# Mutating a minibinder against a bacterial hydrogenase maturation protease

The target is a bacterial hydrogenase maturation protease.

Target sequence: MAENWQASLSKGLADLERLVVLGTGNALKADDAAGLLVVSLLDHHLTRRQKSKVKVLRAYEIIDAILKKIKNLKPSHLIIVDAINLGKKPGTIIATKIEPEKKRRKKAGGEFYSFLDKLSTETACQIYFLGIQPETLDFGHPITSSVKEAAKKIADFISRLASGKVN

Starting binder: MDELDDKLIKDQALDEIKDFIFEFKKARKSPGKKISKEEVRGIFKDELDFFAENSGNPNMKKYFPELLKILDKELKKVDKE

Folding the sequences together gives this model.
Amino acid sequence: MAENWQASLSKGLADLERLVVLGTGNALKADDAAGLLVVSLLDHHLTRRQKSKVKVLRAYEIIDAILKKIKNLKPSHLIIVDAINLGKKPGTIIATKIEPEKKRRKKAGGEFYSFLDKLSTETACQIYFLGIQPETLDFGHPITSSVKEAAKKIADFISRLASGKVN
Amino acid sequence: MDELDDKLIKDQALDEIKDFIFEFKKARKSPGKKISKEEVRGIFKDELDFFAENSGNPNMKKYFPELLKILDKELKKVDKE
């Protein structure tokens, strides 16, 4: 049985032509690096053929530079991966489609949602958020085993999507 | 693995090292955050060990000593800033 986030991505990416996976986080804050780990695993696992279809990006603080890179890649789909407190068991994964601001009806504040609104306005790509429940965000602590396993699941699944083997 | 694939492995790992160096520089400018070069190296080594166990590419492990050396060199440059 596919997990709920896997089923959501399989359906949403059924017409995938070019995927960008954006990993975010702080490499030195334990599970806050979850998104960075996912894109590292993908980058090491994707074959040369798959890299024509799936591109990875890493984000720090330079929002406009990342937006430009995404626009230049002209993706059909974008997945943003980040750690998020869901109040769930560590390593829990959620997938949610990011709707344009007009469809959300409620304005969300902050630089992250401003970035999403710019992407929605300036690109035609469908945007998904993959959230991973952290165990710890302690500065100076390595990524925990539960989050490492979640990152591996995500990277393996996206790699299979790129090969066309996911149903 | 051929020469092109070796270059790709090294380039990917260099991008990963940039994440660590960026955050190390940022932490040094933040009065409440204290992390040593040894701790940064330890976190990166732990990640490399995880890649060794979970990579579909058996050649990655042979580059780990070189990658750690590169990280150490970049961390030392930050101290001279």
């Amino acid at each position: 049985m596919a997990e709920n986030w896997q089923a959501s991505l399989s359906k949403g990416l059924a017409d995938l032509e070019r995927l960008v996976v954006l990993g975010t986080g702080n490499a030195l804050k334990a599970d806050d690096a979850a998104g960075l780990l996912v894109v590292s695993l993908l980058d090491h696992h994707l074959t040369r053929r798959q890299k024509s279809k799936v591109k990875v990006l890493r984000a720090y603080e330079i929002i406009d530079a990342i937006l430009k890179k995404i626009k230049n890649l002209k993706p059909s789909h974008l997945i943003i991966v980040d750690a998020i407190n869901l109040g769930k068991k560590p390593g829990t994964i959620i997938a949610t489609k990011i709707e344009p601001e007009k469809k959300r009806r409620k304005k969300a504040g902050g630089e992250f949602y401003s970035f999403l609104d710019k992407l929605s306005t300036e690109t035609a790509c469908q945007i998904y958020f993959l959230g991973i429940q952290p165990e710890t965000l302690d500065f100076g602590h390595p990524i925990t085993s539960s989050v490492k396993e979640a990152a591996k699941k995500i990277a393996d699944f996206i790699s299979r999507l790129a090969s066309g083997k996911v149903n | 693995m051929d020469e092109l694939d070796d270059k790709l492995i090294k380039d990917q790992a260099l991008d990963e090292i940039k994440d660590f160096i960026f955050e190390f520089k940022k932490a040094r400018k933040s009065p409440g955050k204290k992390i040593s070069k040894e701790e940064v190296r330890g976190i990166f080594k732990d990640e490399l060990d995880f890649f060794a166990e979970n990579s579909g590419n058996p050649n990655m492990k042979k580059y780990f000593p070189e990658l750690l050396k590169i990280l150490d060199k970049e961390l030392k440059k930050v101290d001279k800033e």

All structures and outcomes here are computed predictions, and none has been confirmed by experiment.

## Design 1: Asp19Asn and Phe50Tyr

With asparagine in place of the binder's Asp19 and tyrosine in place of Phe50, predicted affinity falls far below that of the template (the best design so far, here the starting binder). In the template, Asp19 on helix 1 forms a salt bridge with target Arg58 and hydrogen bonds with Tyr60. Phe50 on helix 2 rests against target Leu37, Leu41 and Lys148. The variant has no reliable pose, and either the lost charge or the added hydroxyl could be responsible.

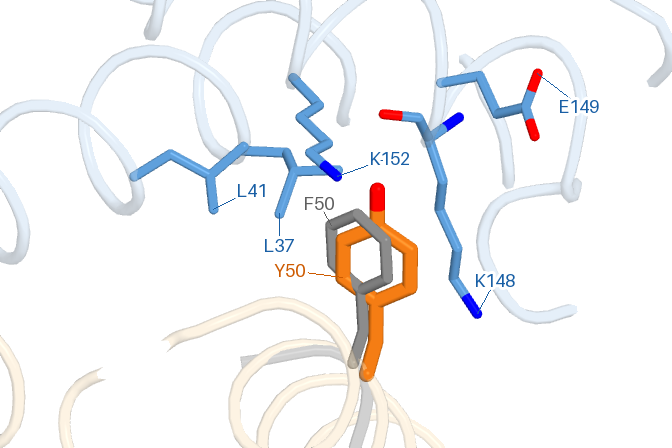
Tyrosine in place of Phe50, laid onto the template's pose near target Leu37, Leu41 and Lys148, with the old side chain gray, the new one orange and target residues blue. Here and below, any dashes link polar atoms that lie close in one sampled model; the text counts only contacts that most of the models share.

## Design 2: Gln12Ile and Glu39Arg

I'd call isoleucine in place of Gln12, together with arginine in place of Glu39, a predicted winner for binding. Ile12 gives up glutamine's hydrogen bonds to target Asp43 and His44 but still packs against both. On helix 2, Glu39 has no steady partner, whereas Arg39 hydrogen-bonds to the backbone of target Gly140. Either mutation could supply the gain, and both enter the template.

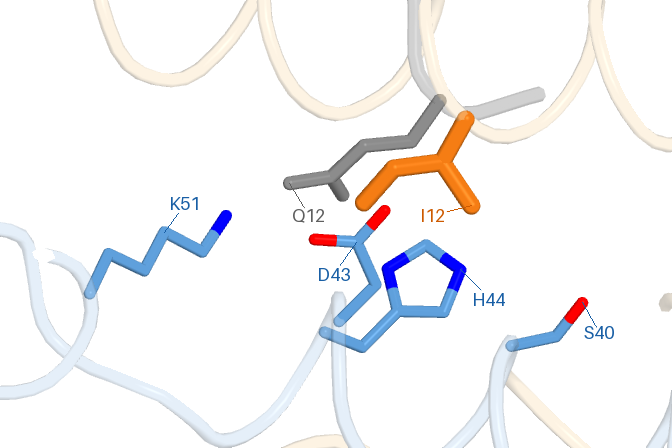
Isoleucine in place of Gln12, near target Asp43 and His44.

## Design 3: Phe22Tyr

The variant with tyrosine in place of Phe22 is predicted to bind about as well as the template. This helix 1 ring still lies against target Tyr60, while packing with Glu61 gives way to a hydrogen bond. The trade appears even, and Phe22 stays.

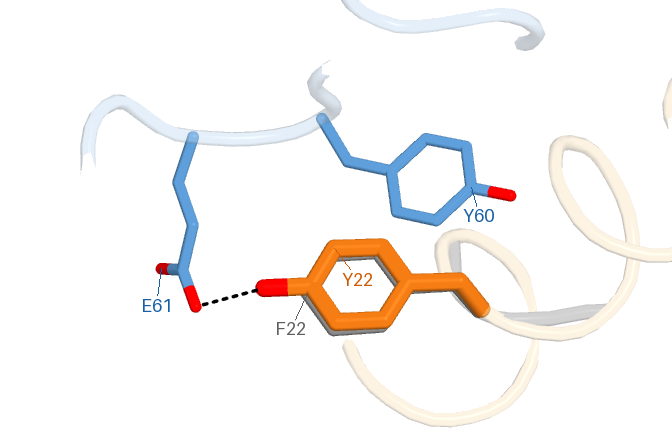
Tyrosine in place of Phe22, beside target Tyr60 and Glu61.

## Design 4: Leu8Tyr and Glu23His

Modeled here are tyrosine in place of Leu8 and histidine in place of Glu23, and together they appear to impair binding. Tyr8 packs against target Lys51, which leucine only grazes. His23 adds contact with target Tyr60 but loses glutamate's hydrogen bond to Asn26. That loss may matter, though the two helix 1 mutations cannot be separated here. Neither is kept.

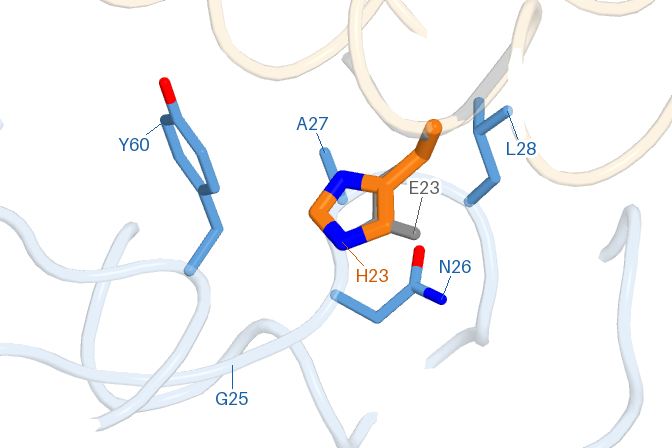
Histidine in place of Glu23, near target Asn26, Leu28 and Tyr60.

## Design 5: Phe50Gln

The binder bearing glutamine in place of Phe50 is predicted to engage the target far less tightly than the template does. No dependable pose emerges. A polar amide is probably a poor substitute for a ring that covers target Leu37 and Leu41 and reaches Lys148 and Lys152. Phe50 remains.

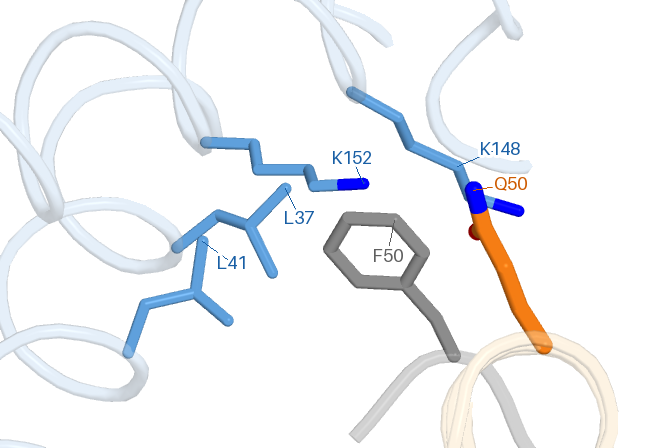
Glutamine in place of Phe50, laid onto the template's pose near target Leu37 and Leu41.

## Design 6: Glu23Phe and Ala27Leu

Next to the template, the variant with phenylalanine in place of Glu23 and leucine in place of Ala27 is predicted to bind worse. Leu27 meets target Phe139, just as alanine does. Phe23 touches more of the target, including Gly25 and Tyr60, but like histidine it lacks the hydrogen bond to Asn26. Broader contact evidently does not guarantee a gain, and both mutations are dropped.

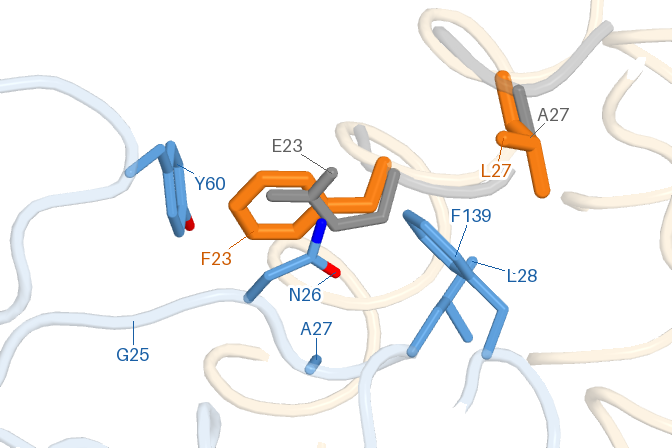
Phenylalanine in place of Glu23 and leucine in place of Ala27, near target Asn26, Leu28 and Phe139.

## Design 7: Ile35Ala

With alanine in place of Ile35, computed affinity stands far below the template's. From the loop between the binder's first two helices, isoleucine touches both target Leu28 and Phe139. Alanine reaches only Phe139, probably leaving a gap in a hydrophobic cluster. Ile35 stays.

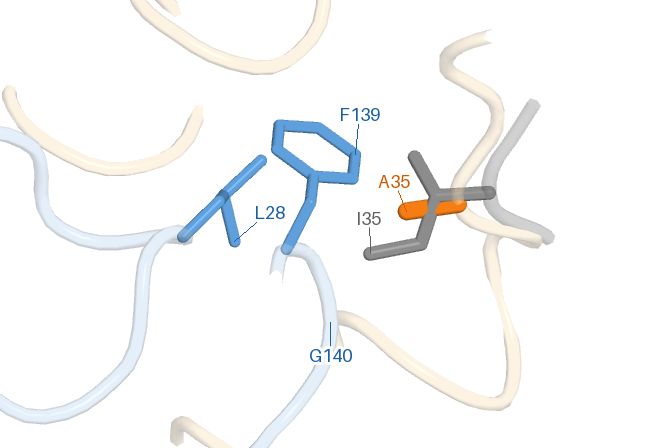
Alanine in place of Ile35, near target Leu28 and Phe139.

## Design 8: Ile9Met and Glu16Arg

I'd call methionine in place of Ile9, with arginine in place of Glu16, neutral for predicted binding. On helix 1, Met9 packs against target His44, which isoleucine hardly reaches. Arg16 loses glutamate's hydrogen bond to target Ser40 and brings positive charge near Arg58. A gain and a loss may cancel, and the template is unchanged.

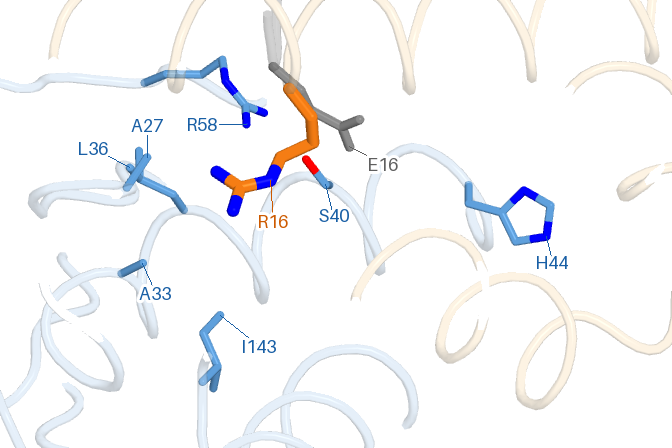
Arginine in place of Glu16, near target Ser40, His44 and Arg58.

## Design 9: Phe51Leu

The variant with leucine in place of Phe51 is a stronger predicted binder than the template. Both side chains reach from helix 2 to target Leu37, Ser40, Leu41 and His44. Elsewhere, binder Glu16 gains a hydrogen bond to His44 and Ser55 a backbone hydrogen bond to His45, while Asn54 loses its bond to Lys152. The smaller side chain may let the binder settle more comfortably against this target helix. Leu51 joins the template.

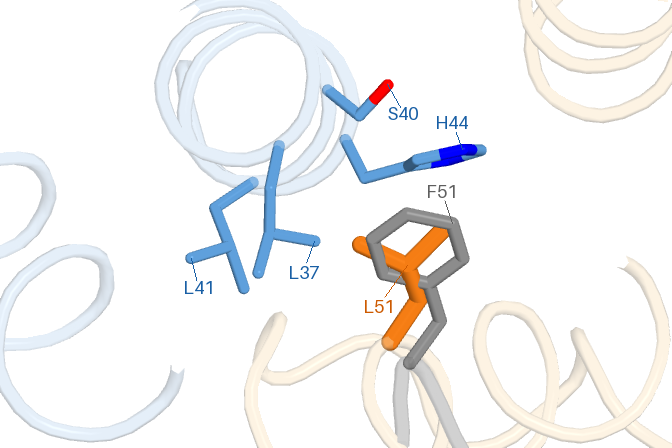
Leucine in place of Phe51, against target Leu37, Ser40, Leu41 and His44.

## Design 10: Asp15Ala

Alanine in place of Asp15 appears in the model to leave binding essentially unaffected. Either side chain on helix 1 only brushes target Arg58, so this charge seems dispensable. With no gain, Asp15 is retained.

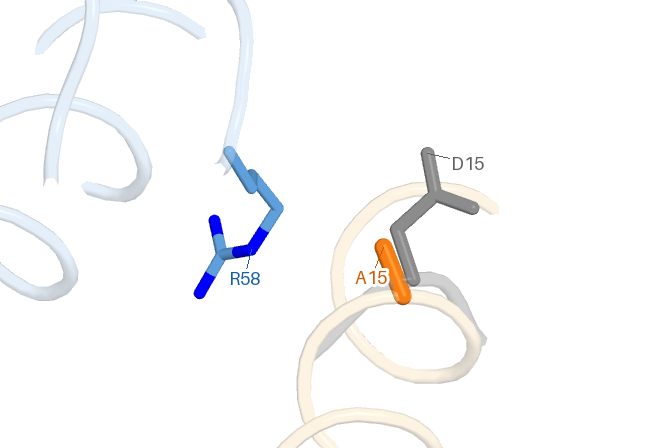
Alanine in place of Asp15, near target Arg58.

## Design 11: Ile12Glu

The binder bearing glutamate in place of Ile12 is expected to hold the target less tightly than the template does. Glutamate keeps the packing and adds a hydrogen bond to target His44 and a salt bridge to Lys51, but it sits close to the negative Asp43. Repulsion and the cost of stripping water from a charge plausibly outweigh the new bonds. Ile12 stays.

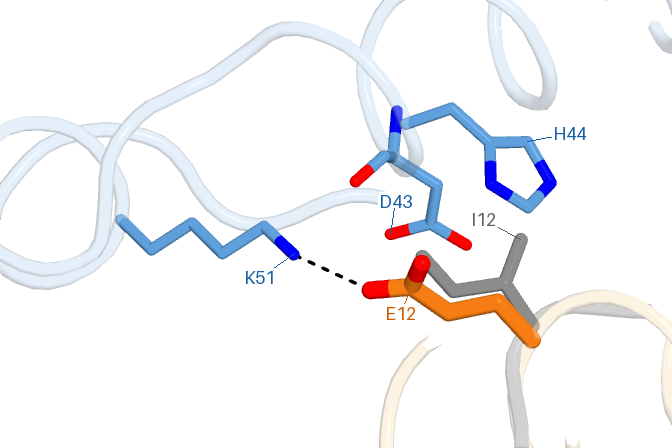
Glutamate in place of Ile12, near target Asp43, His44 and Lys51.

## Design 12: Lys33Glu

Next to the template, the variant with glutamate in place of Lys33 binds about equally well in the prediction. Both versions of this loop residue lean on target Phe139, suggesting that the contact depends on the side chain's carbons more than its charge. Lys33 is kept.

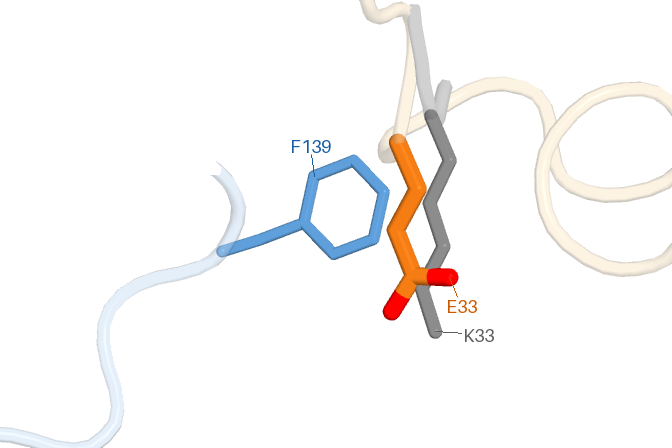
Glutamate in place of Lys33, beside target Phe139.

## Design 13: Asn54Gly

With glycine in place of Asn54, predicted affinity stands roughly level with the template's. Asparagine's packing from helix 2 against target Lys152 mostly disappears, while binder Ser55 gains contact with His45. The Asn54 side chain seems to contribute little, but the mutation is not adopted.

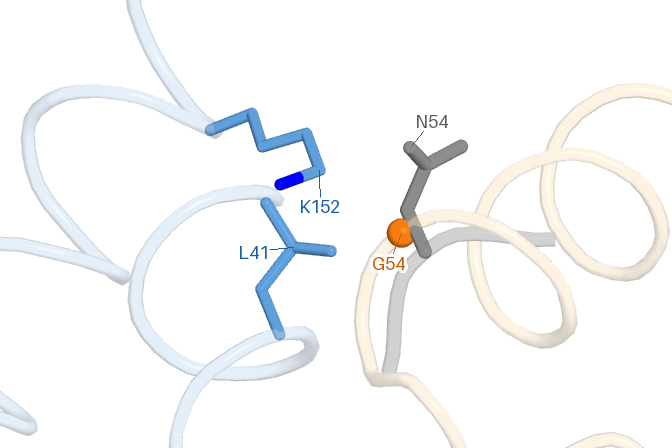
Glycine in place of Asn54, near target Leu41 and Lys152.

## Design 14: Glu47Arg

I'd call arginine in place of Glu47 neutral for modeled binding. Glutamate on helix 2 has no lasting target contact, whereas arginine hydrogen-bonds to the backbone of target Ala27 and packs against Ile143. Binder Glu16 and Leu51 both lose contact with target His44, which may offset those additions. The template keeps Glu47.

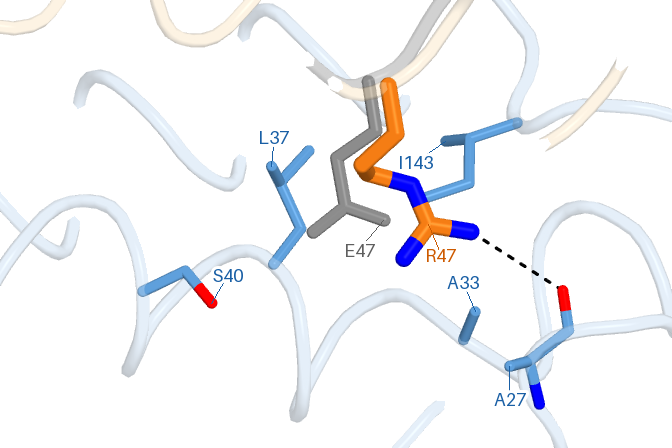
Arginine in place of Glu47, near target Ala27 and Ile143.

## Design 15: Leu8Tyr

The variant with tyrosine in place of Leu8 is predicted to be about equivalent to the template. Both residues merely skim target Lys51, and Leu8 stays. This points to His23 as the likelier cause of the loss in design 4, although the template has since changed.

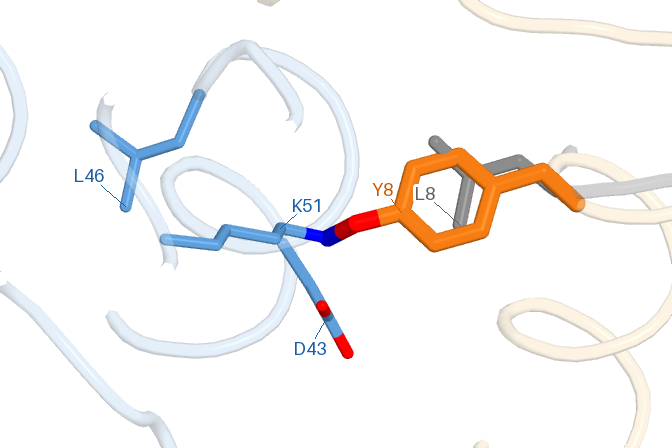
Tyrosine in place of Leu8, near target Asp43, Leu46 and Lys51.

## Design 16: Phe50His

Histidine in place of Phe50 appears in the model to impair binding severely, leaving no trustworthy pose. Histidine is aromatic too, but smaller and more polar. Tyrosine, glutamine and histidine all bring polar groups toward target Leu37 and Leu41, suggesting a need for a fully nonpolar side chain, although tyrosine is never tested alone. Phe50 stays.

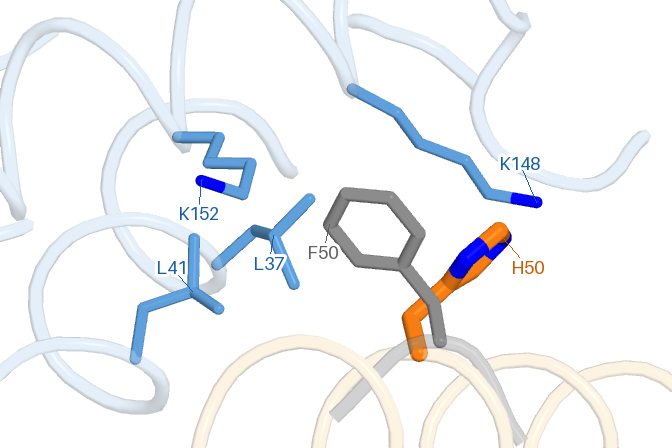
Histidine in place of Phe50, laid onto the template's pose near target Leu37 and Leu41.

## The resulting binder

Design 9 is the best overall, carrying Ile12, Arg39 and Leu51. It has a confidently modeled interface and is predicted to bind far better than the starting binder.

Final sequence: MDELDDKLIKDIALDEIKDFIFEFKKARKSPGKKISKERVRGIFKDELDFLAENSGNPNMKKYFPELLKILDKELKKVDKE

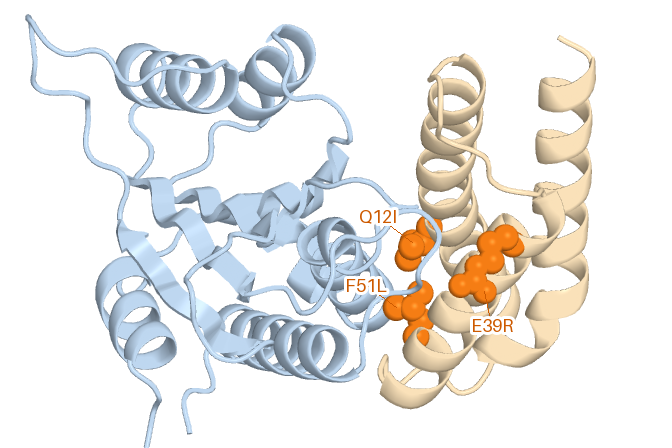
The final complex, with the target pale blue, the binder pale orange and the side chains that differ from the start as orange spheres.

## What this target wants

The predictions favor hydrophobic cover at two sites. Target Leu37 and Leu41 take phenylalanine at binder position 50 and prefer leucine to phenylalanine at 51. Target Leu28 and Phe139 take a substantial nonpolar side chain, such as isoleucine, at 35.

Around these sites, the favored binder has isoleucine at 12 against target Asp43 and His44, and arginine at 39 reaching the Gly140 backbone, though their benefit is seen only as a pair. It also keeps Asp19 for target Arg58 and Glu23 for target Asn26, neither of which is mutated alone. Binder positions 8, 15, 22, 33, 47 and 54 tolerate the substitutions tried.

The predictions argue against polar groups at 50, a small side chain at 35, negative charge at 12 and, less certainly, rings at 23. Extra contacts alone do not reliably improve modeled binding.